Biochemist: The target is a DUF2591 domain-containing protein from Cupriavidus.

Target sequence: MKVSELQEGLLDYWVAKALGDREISMRDGKCESRFHPDFDFHLFSPTVAWHEAGPIIQANNIQIGPPTGAVHRYGGPNAGWGPSGFWSACTWHAGVDGKRAFGHDKDSPLVAAMRCYVMLKFGREVPEVTQ

Starting minibinder sequence: SKKKIIKKMLRLLDRLYKIAEKKGSVAAMRRVAAAQAVVRKIDDDGGDDDDEGFTYQPPDFAVMIYAARQAILAVEPLLQQ

Predicted structure:
């Protein structure tokens, strides 16, 4: 499954995996985890909770760019400089595949950042999670 | 609930320190002691959760807890449970 396609609870699941949380489960489309068996499970939602995403963004030097940021397009009717239209995230750290990690999302800076983090740790694809 | 998390972290860190000391691992003892210092600083700076309006959470609380949890996850496998 492509990291760029991860959404909501499934994206949160792979973030918890990347962090090394010992136990992670999916319940009603939401991710619950604990980093250690001595702790209780809690709802884990870095894609919507800034207090959960912030330390990850800081620790991995994730740069976030707004949808108004200029990008250059080659060819086609929209060639030239214009706004990206989406939140972007990247880091200068080489990912596990030796390539620069990045993430995009139309609406959420946290989704973009968390896709970047998952790509940093696992590359561009992750295994399918089956029930 | 933040105080409960801090207490659980300190108990786990104390257990890991004793294991590292028994194994004679100075490197693990140093890492655990550094994490203990971070968590104890949060506990000292944090007021009671019931202390309304006058005690603010330190701005870096989430960052410091994150650092402590990552230290635990790194050290515990080296000590083999």
């Amino acid at each position: 499954m492509k990291v760029s396609e991860l959404q909501e609870g499934l994206l949160d699941y792979w973030v918890a995996k990347a962090l090394g949380d010992r136990e992670i489960s999916m319940r009603d489309g939401k991710c619950e985890s604990r980093f250690h068996p001595d702790f209780d499970f809690h709802l884990f939602s870095p894609t919507v909770a800034w207090h959960e995403a912030g330390p990850i963004i800081q620790a991995n030097n994730i740069q976030i760019g707004p949808p108004t940021g200029a990008v250059h397009r080659y060819g086609g009717p929209n060639a030239g400089w214009g706004p990206s239209g989406f939140w972007s995230a990247c880091t200068w750290h080489a990912g596990v595949d030796g390539k620069r990690a990045f993430g995009h999302d139309k609406d959420s800076p946290l989704v973009a950042a968390m896709r970047c983090y998952v790509m940093l740790k696992f590359g561009r694809e992750v295994p399918e999670v089956t029930q | 609930s933040k105080k409960k998390i801090i207490k659980k972290m300190l108990r786990l860190l104390d257990r890991l320190y004793k294991i590292a000391e028994k194994k004679g691992s100075v490197a693990a003892m140093r890492r655990v002691a550094a994490a203990q210092a971070v968590v104890r600083k949060i506990d000292d700076d944090g007021g009671d959760d019931d202390d309304e309006g006058f005690t603010y959470q330190p701005p870096d609380f989430a960052v410091m807890i994150y650092a402590a949890r990552q230290a635990i996850l790194a050290v515990e496998p080296l000590l083999q449970q």

Structural biologist: All structures and effects on binding here are computed rather than measured.

Biochemist: The first round makes p.Arg69Gln in the binder's fourth helix. What does that arginine touch, and what happens?

Structural biologist: It forms a salt bridge with target Asp21 and rests against target Phe35. The predicted effect is negative, so the starting design remains the current lead. The variant cannot be placed reliably on the target, but losing the charge that pairs with Asp21 is a plausible cause.

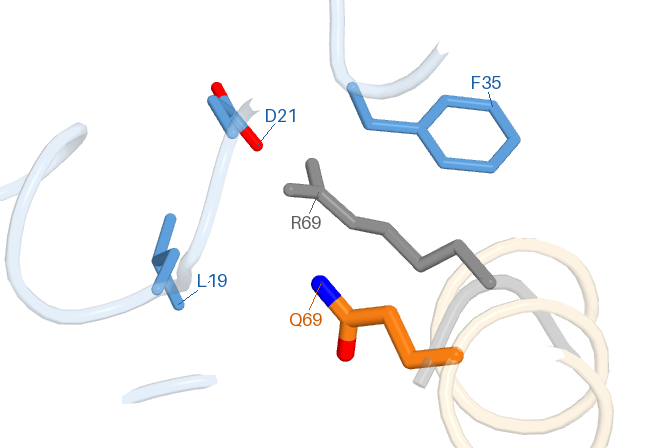
Binder p.Arg69Gln is overlaid on the earlier pose, with the old side chain gray, the new one orange, and target Leu19, Asp21 and Phe35 blue. Each close-up shows one of several predicted models, with close polar atoms joined by dashes; the text follows the consensus of the predictions, so the two can differ.

Biochemist: What about an aromatic ring there, with p.Arg69Tyr?

Structural biologist: This replaces the same arginine beside target Asp21 and Phe35, and the predicted effect is again negative. The binding arrangement is too uncertain to assign new contacts; presumably a neutral ring cannot stand in for the charged group.

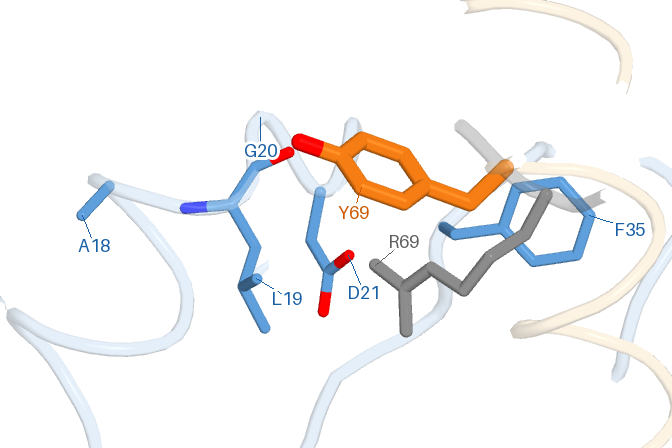
Binder p.Arg69Tyr is overlaid on the earlier pose near target Leu19, Asp21 and Phe35.

Biochemist: How does p.Tyr66Trp fare, on the same helix?

Structural biologist: Binder Tyr66 lies against target Leu19, Pro55 and Ala59. The predicted effect is neutral, and tyrosine stays. Tryptophan keeps those contacts and adds target Ile56, while the backbone of binder Gln57 gains a hydrogen bond to target His51. This hydrophobic patch seems to accept either ring.

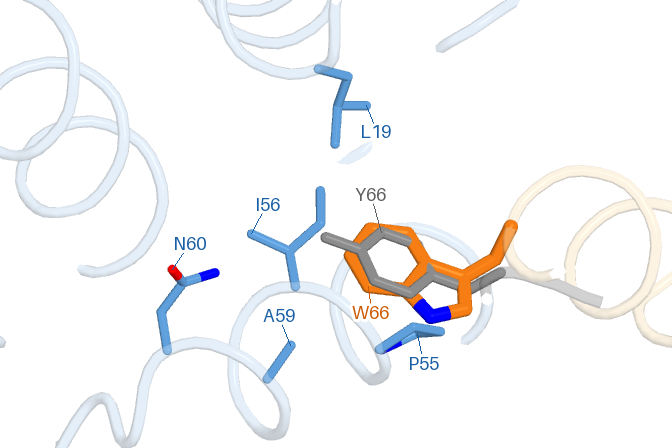
Binder p.Tyr66Trp is shown with target Leu19, Pro55, Ile56 and Ala59.

Biochemist: Next, p.Glu76Arg reverses a charge farther along that helix. What follows?

Structural biologist: The glutamate makes a salt bridge with target Arg22, and both touches and hydrogen-bonds to target His36. The predicted effect is strongly positive, making this the current lead. Binder Arg76 hydrogen-bonds to the backbone of target Gly20 and lies against Arg22, despite their like charges. Elsewhere, the binder's Gln57 backbone bonds to target His51, and binder Arg69 leaves target Phe35. The new hydrogen bonds may favor a different seating, though the contacts do not fully explain so large a gain.

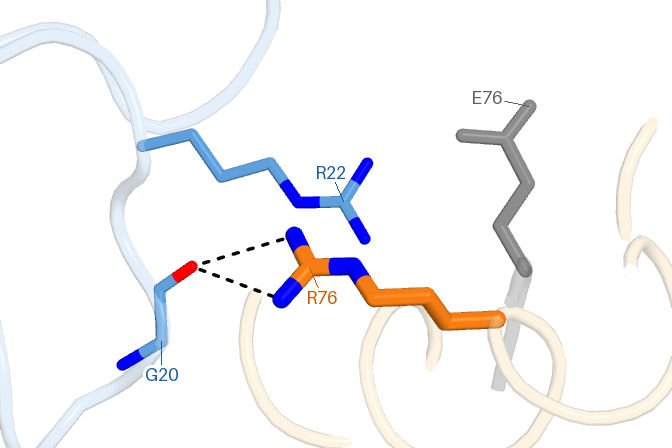
Binder p.Glu76Arg appears beside target Gly20 and Arg22, with the old binder overlaid on the new pose.

Biochemist: And p.Pro58Ser, in the loop before that helix?

Structural biologist: The proline has no lasting contact with the target. Here the predicted effect is positive, and the substitution is carried forward. Serine only grazes target His51, but binder Ile5 now meets target Phe39, and binder Tyr56 meets target Asp40 and His42. Removing proline's backbone constraint probably lets the loop settle against the target.

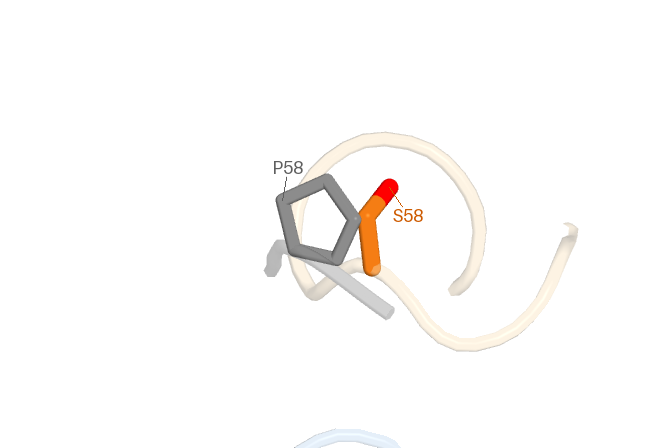
Binder p.Pro58Ser is shown with no target residue near enough to draw.

Biochemist: Back on the fourth helix, what does p.Leu73His do?

Structural biologist: In the current lead, that leucine just brushes target Leu19 and Gly20. Replacing it has a negative predicted effect, so it stays. Histidine finds no consistent partner on the target. Leucine may suit the helix better, but the contacts say little.

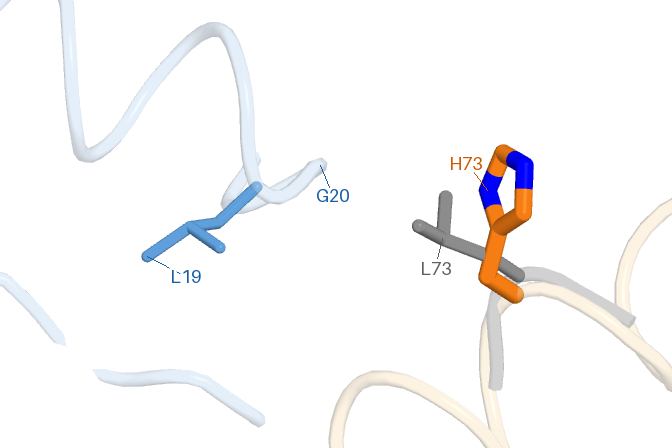
Binder p.Leu73His is shown beside target Leu19 and Gly20.

Biochemist: The next round shortens a side chain on that helix with p.Ile65Ala. What is the result?

Structural biologist: The isoleucine sits against target Phe35. The predicted effect is positive, and alanine joins the current lead. It still touches Phe35, while binder Phe61 gains contact with target His42, and binder Tyr56 adds contact with target Phe39 and a hydrogen bond to target Asp40. Less bulk likely lets these neighbors fit more closely.

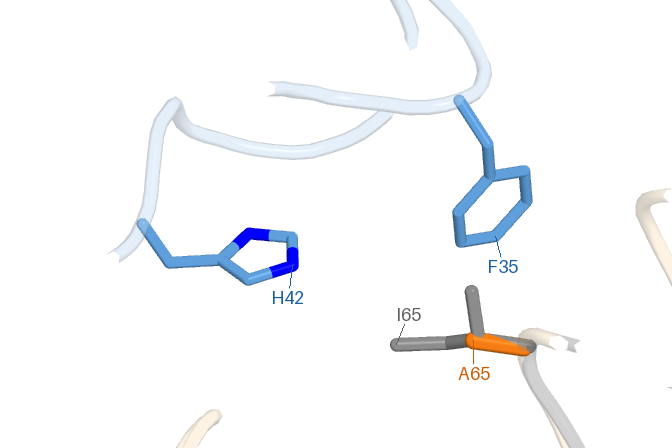
Binder p.Ile65Ala is shown with target Phe35 and His42.

Biochemist: How does p.Leu73His behave with that alanine in place?

Structural biologist: Binder Leu73 still only skims target Leu19 and Gly20. Once more the predicted effect is negative, and leucine is retained. This time histidine hydrogen-bonds to the Leu19 backbone and rests on Gly20. Perhaps that bond does not repay the cost of taking a polar ring out of water, or of losing a good helix former.

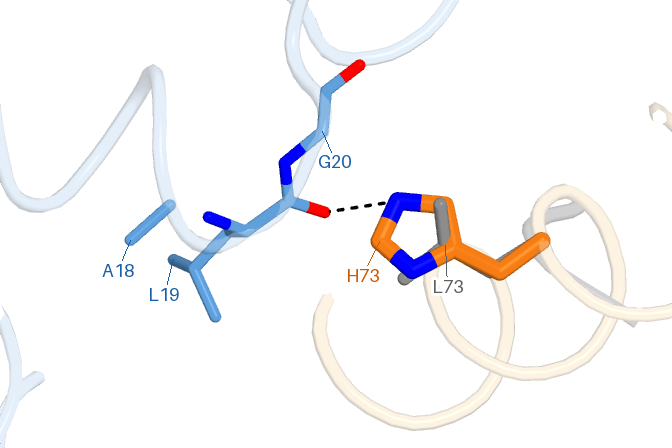
Binder p.Leu73His is shown near target Ala18, Leu19 and Gly20.

Biochemist: What happens with p.Arg69His?

Structural biologist: Binder Arg69 now touches target Leu19 and Phe35 while pairing with target Asp21. The predicted effect is strongly negative. Histidine keeps the Leu19 and Phe35 contacts, touches and hydrogen-bonds to target Arg22, and bonds to the target's Gly20 backbone. Binder Arg76 takes over the Asp21 salt bridge, but binder Ile5 loses target Phe39, and binder Tyr66 loses target Leu19 and Ile56. A shorter, mostly neutral residue here seems to disturb packing across the interface.

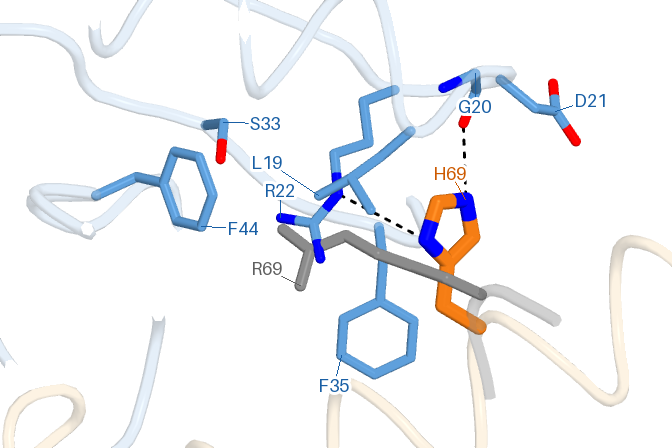
Binder p.Arg69His is shown among target Leu19, Gly20, Asp21, Arg22 and Phe35.

Biochemist: And p.Ile72Arg, one helical turn along?

Structural biologist: That isoleucine nestles against target Phe35 and His36. With a negative predicted effect, the substitution is dropped. Arginine keeps both contacts and adds a hydrogen bond to the Phe35 backbone, so the likely trouble is putting a flexible, charged chain where a compact hydrophobic one fits.

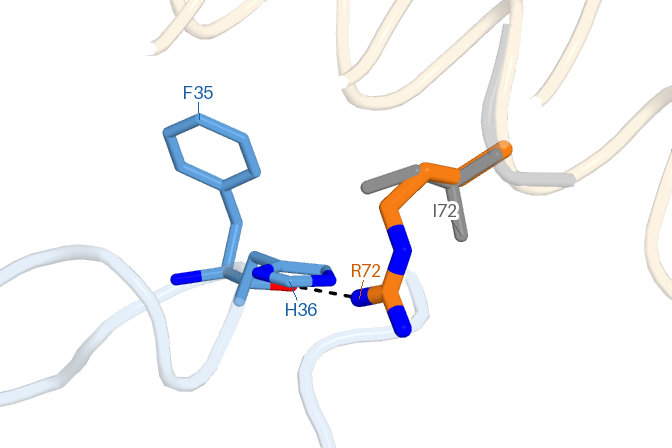
Binder p.Ile72Arg is shown beside target Phe35 and His36.

Biochemist: Near the start of that helix, what comes of p.Phe61Leu?

Structural biologist: The binder's ring contacts target Phe35 and His42. The predicted effect is large and negative. Leucine makes no stable contact with the target. Binder Ile5 and Tyr56 both lose target Phe39, and Tyr56 also loses its bond to the target's Asp40 backbone, though it picks up target Glu52. Phenylalanine's reach and flat face probably support this whole aromatic cluster.

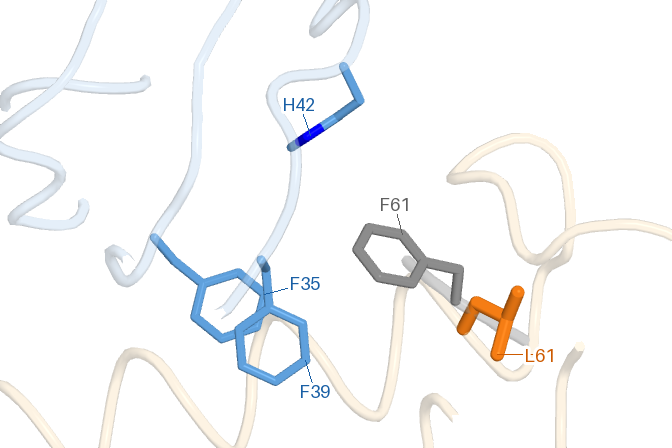
Binder p.Phe61Leu is shown with target Phe35, Phe39 and His42.

Biochemist: What about p.Arg69Lys, which exchanges one basic residue for another?

Structural biologist: The arginine's target partners are still Leu19, Phe35 and Asp21. The predicted effect is negative, though less so than with histidine. Lysine keeps all three, including the salt bridge, while binder Ile72 loses target His36. Charge alone appears insufficient; arginine's longer reach and broad guanidinium group may matter too.

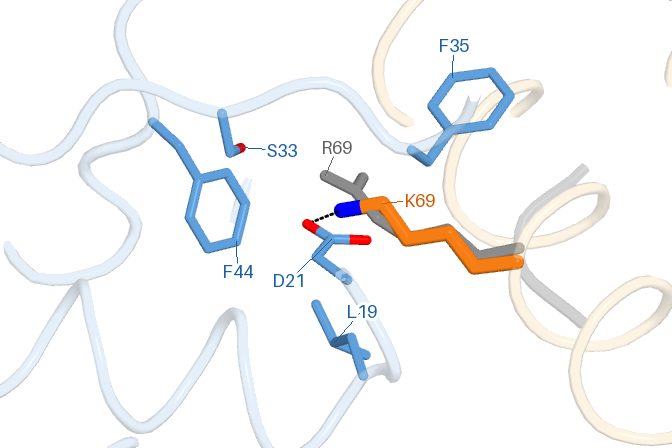
Binder p.Arg69Lys is shown among target Leu19, Asp21, Ser33, Phe35 and Phe44.

Biochemist: How does p.Ala62Gly turn out, also in the fourth helix?

Structural biologist: The alanine tucks against target His51 and Glu52. This round's predicted effect is negative, leaving the current lead unchanged. Glycine retains only a glancing contact with His51. Removing the methyl group likely costs both packing and helix stability.

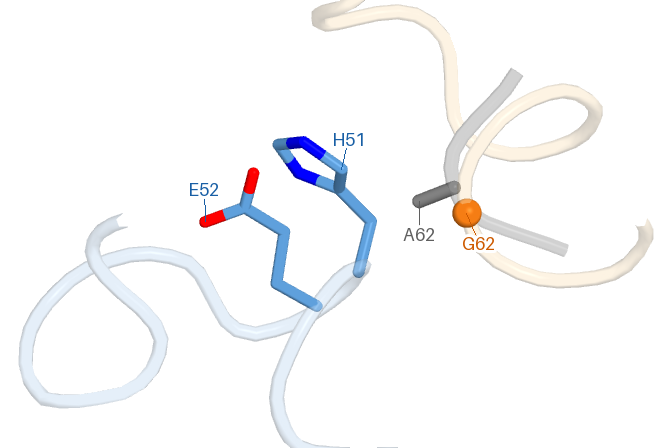
Binder p.Ala62Gly is shown beside target His51 and Glu52.

Biochemist: Now p.Arg69Gln is made in the current lead. What do the predictions say?

Structural biologist: It removes the arginine that pairs with target Asp21 and leans on target Leu19 and Phe35. The predicted effect is strongly negative. Glutamine hydrogen-bonds to target Arg22 and the backbones of target Leu19 and Gly20, and touches Arg22 and Phe35. Binder Arg76 switches to Asp21, giving up Gly20 and Arg22. As with histidine, extra hydrogen bonds and a relocated salt bridge apparently cannot replace the original arrangement.

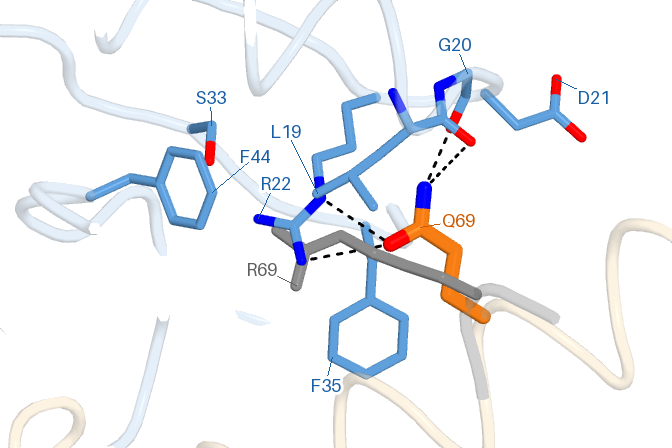
Binder p.Arg69Gln is shown among target Leu19, Gly20, Asp21, Arg22 and Phe35.

Biochemist: In the binder's loop, what does p.Tyr56Phe change?

Structural biologist: The tyrosine lies against target Phe39, Asp40 and His42, hydrogen-bonding to both the backbone and side chain of Asp40. The predicted effect comes out negative, so tyrosine is kept. Phenylalanine still touches Asp40 and His42 but loses both bonds and the Phe39 contact, suggesting that the hydroxyl helps hold the ring in place.

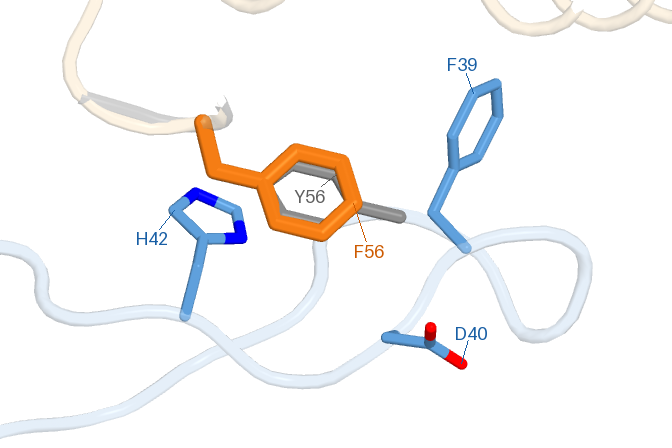
Binder p.Tyr56Phe is shown with target Phe39, Asp40 and His42.

Biochemist: And p.Pro59Lys, where the fourth helix begins?

Structural biologist: That proline rests on target His51. The predicted effect is neutral, and the substitution is not adopted. Lysine touches the same histidine, so this contact seems not to require proline's ring.

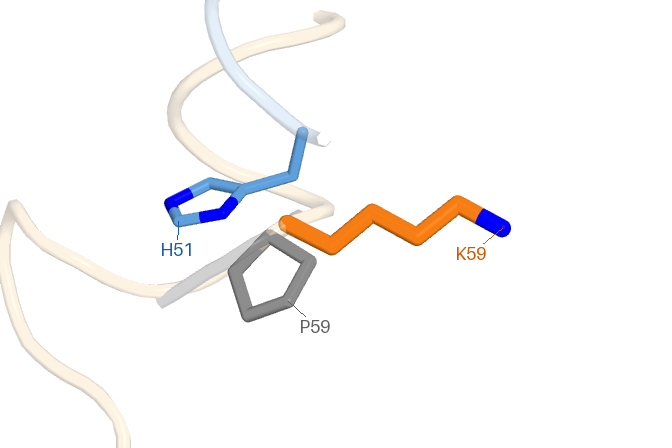
Binder p.Pro59Lys is shown beside target His51.

Biochemist: What about p.Val32Ala, in the binder's second helix?

Structural biologist: The valine has no persistent target contact. Predicted binding is essentially unchanged, and valine stays. Alanine makes no such contact either, which fits a position outside the interface.

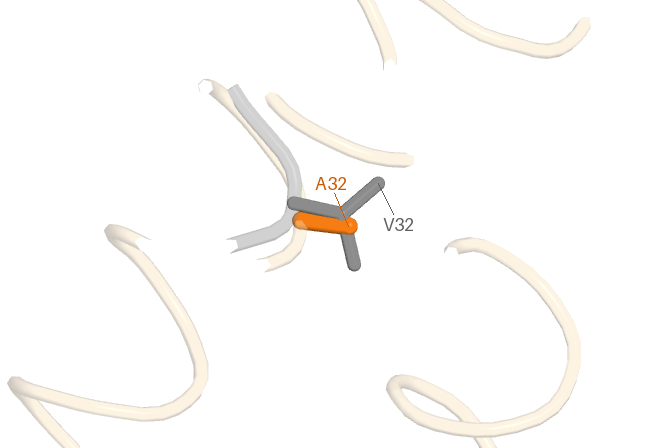
Binder p.Val32Ala is shown with no target residue within drawing range.

Biochemist: Which design comes out best overall?

Structural biologist: The one carrying p.Glu76Arg, p.Pro58Ser and p.Ile65Ala. Their combined predicted effect is strongly positive relative to the start, and the interface is modelled with confidence.

Final sequence: SKKKIIKKMLRLLDRLYKIAEKKGSVAAMRRVAAAQAVVRKIDDDGGDDDDEGFTYQSPDFAVMAYAARQAILAVRPLLQQ

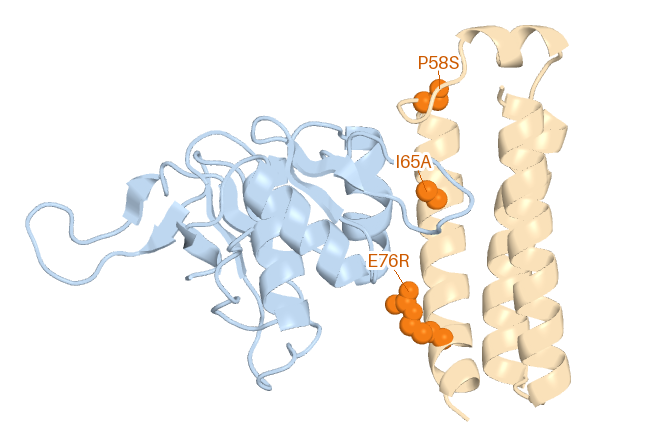
The whole final complex shows the target in pale blue and the binder in pale orange, with side chains that differ from the start as orange spheres.

Biochemist: So what does this target want from a binder?

Structural biologist: The predictions favor a helix that surrounds target Phe35 with well-sized nonpolar groups: on the binder, aromatic Phe61, small Ala65 and Ala68, and branched Ile72. Binder Ala62 fits against target His51 and Glu52, and either tyrosine or tryptophan at binder position 66 covers the patch around target Leu19 and Pro55.

They also favor two binder arginines, Arg69 paired with target Asp21 and Arg76 reaching the target's Gly20 backbone. In the binder's loop, they prefer serine to proline at 58, and tyrosine at 56 for its bonds to target Asp40. The binder's first helix adds Ile5, Lys8, Met9, Leu12 and Arg15 along the target's Phe35 to Phe39 loop, although no substitution tests them.

On the binder, the predictions argue against replacing Arg69, even with lysine, trimming Phe61 or Ala62, removing the Tyr56 hydroxyl, or placing arginine at 72 or histidine at 73. At positions 69, 72 and 73, they favor the existing side chain even over one that adds hydrogen bonds.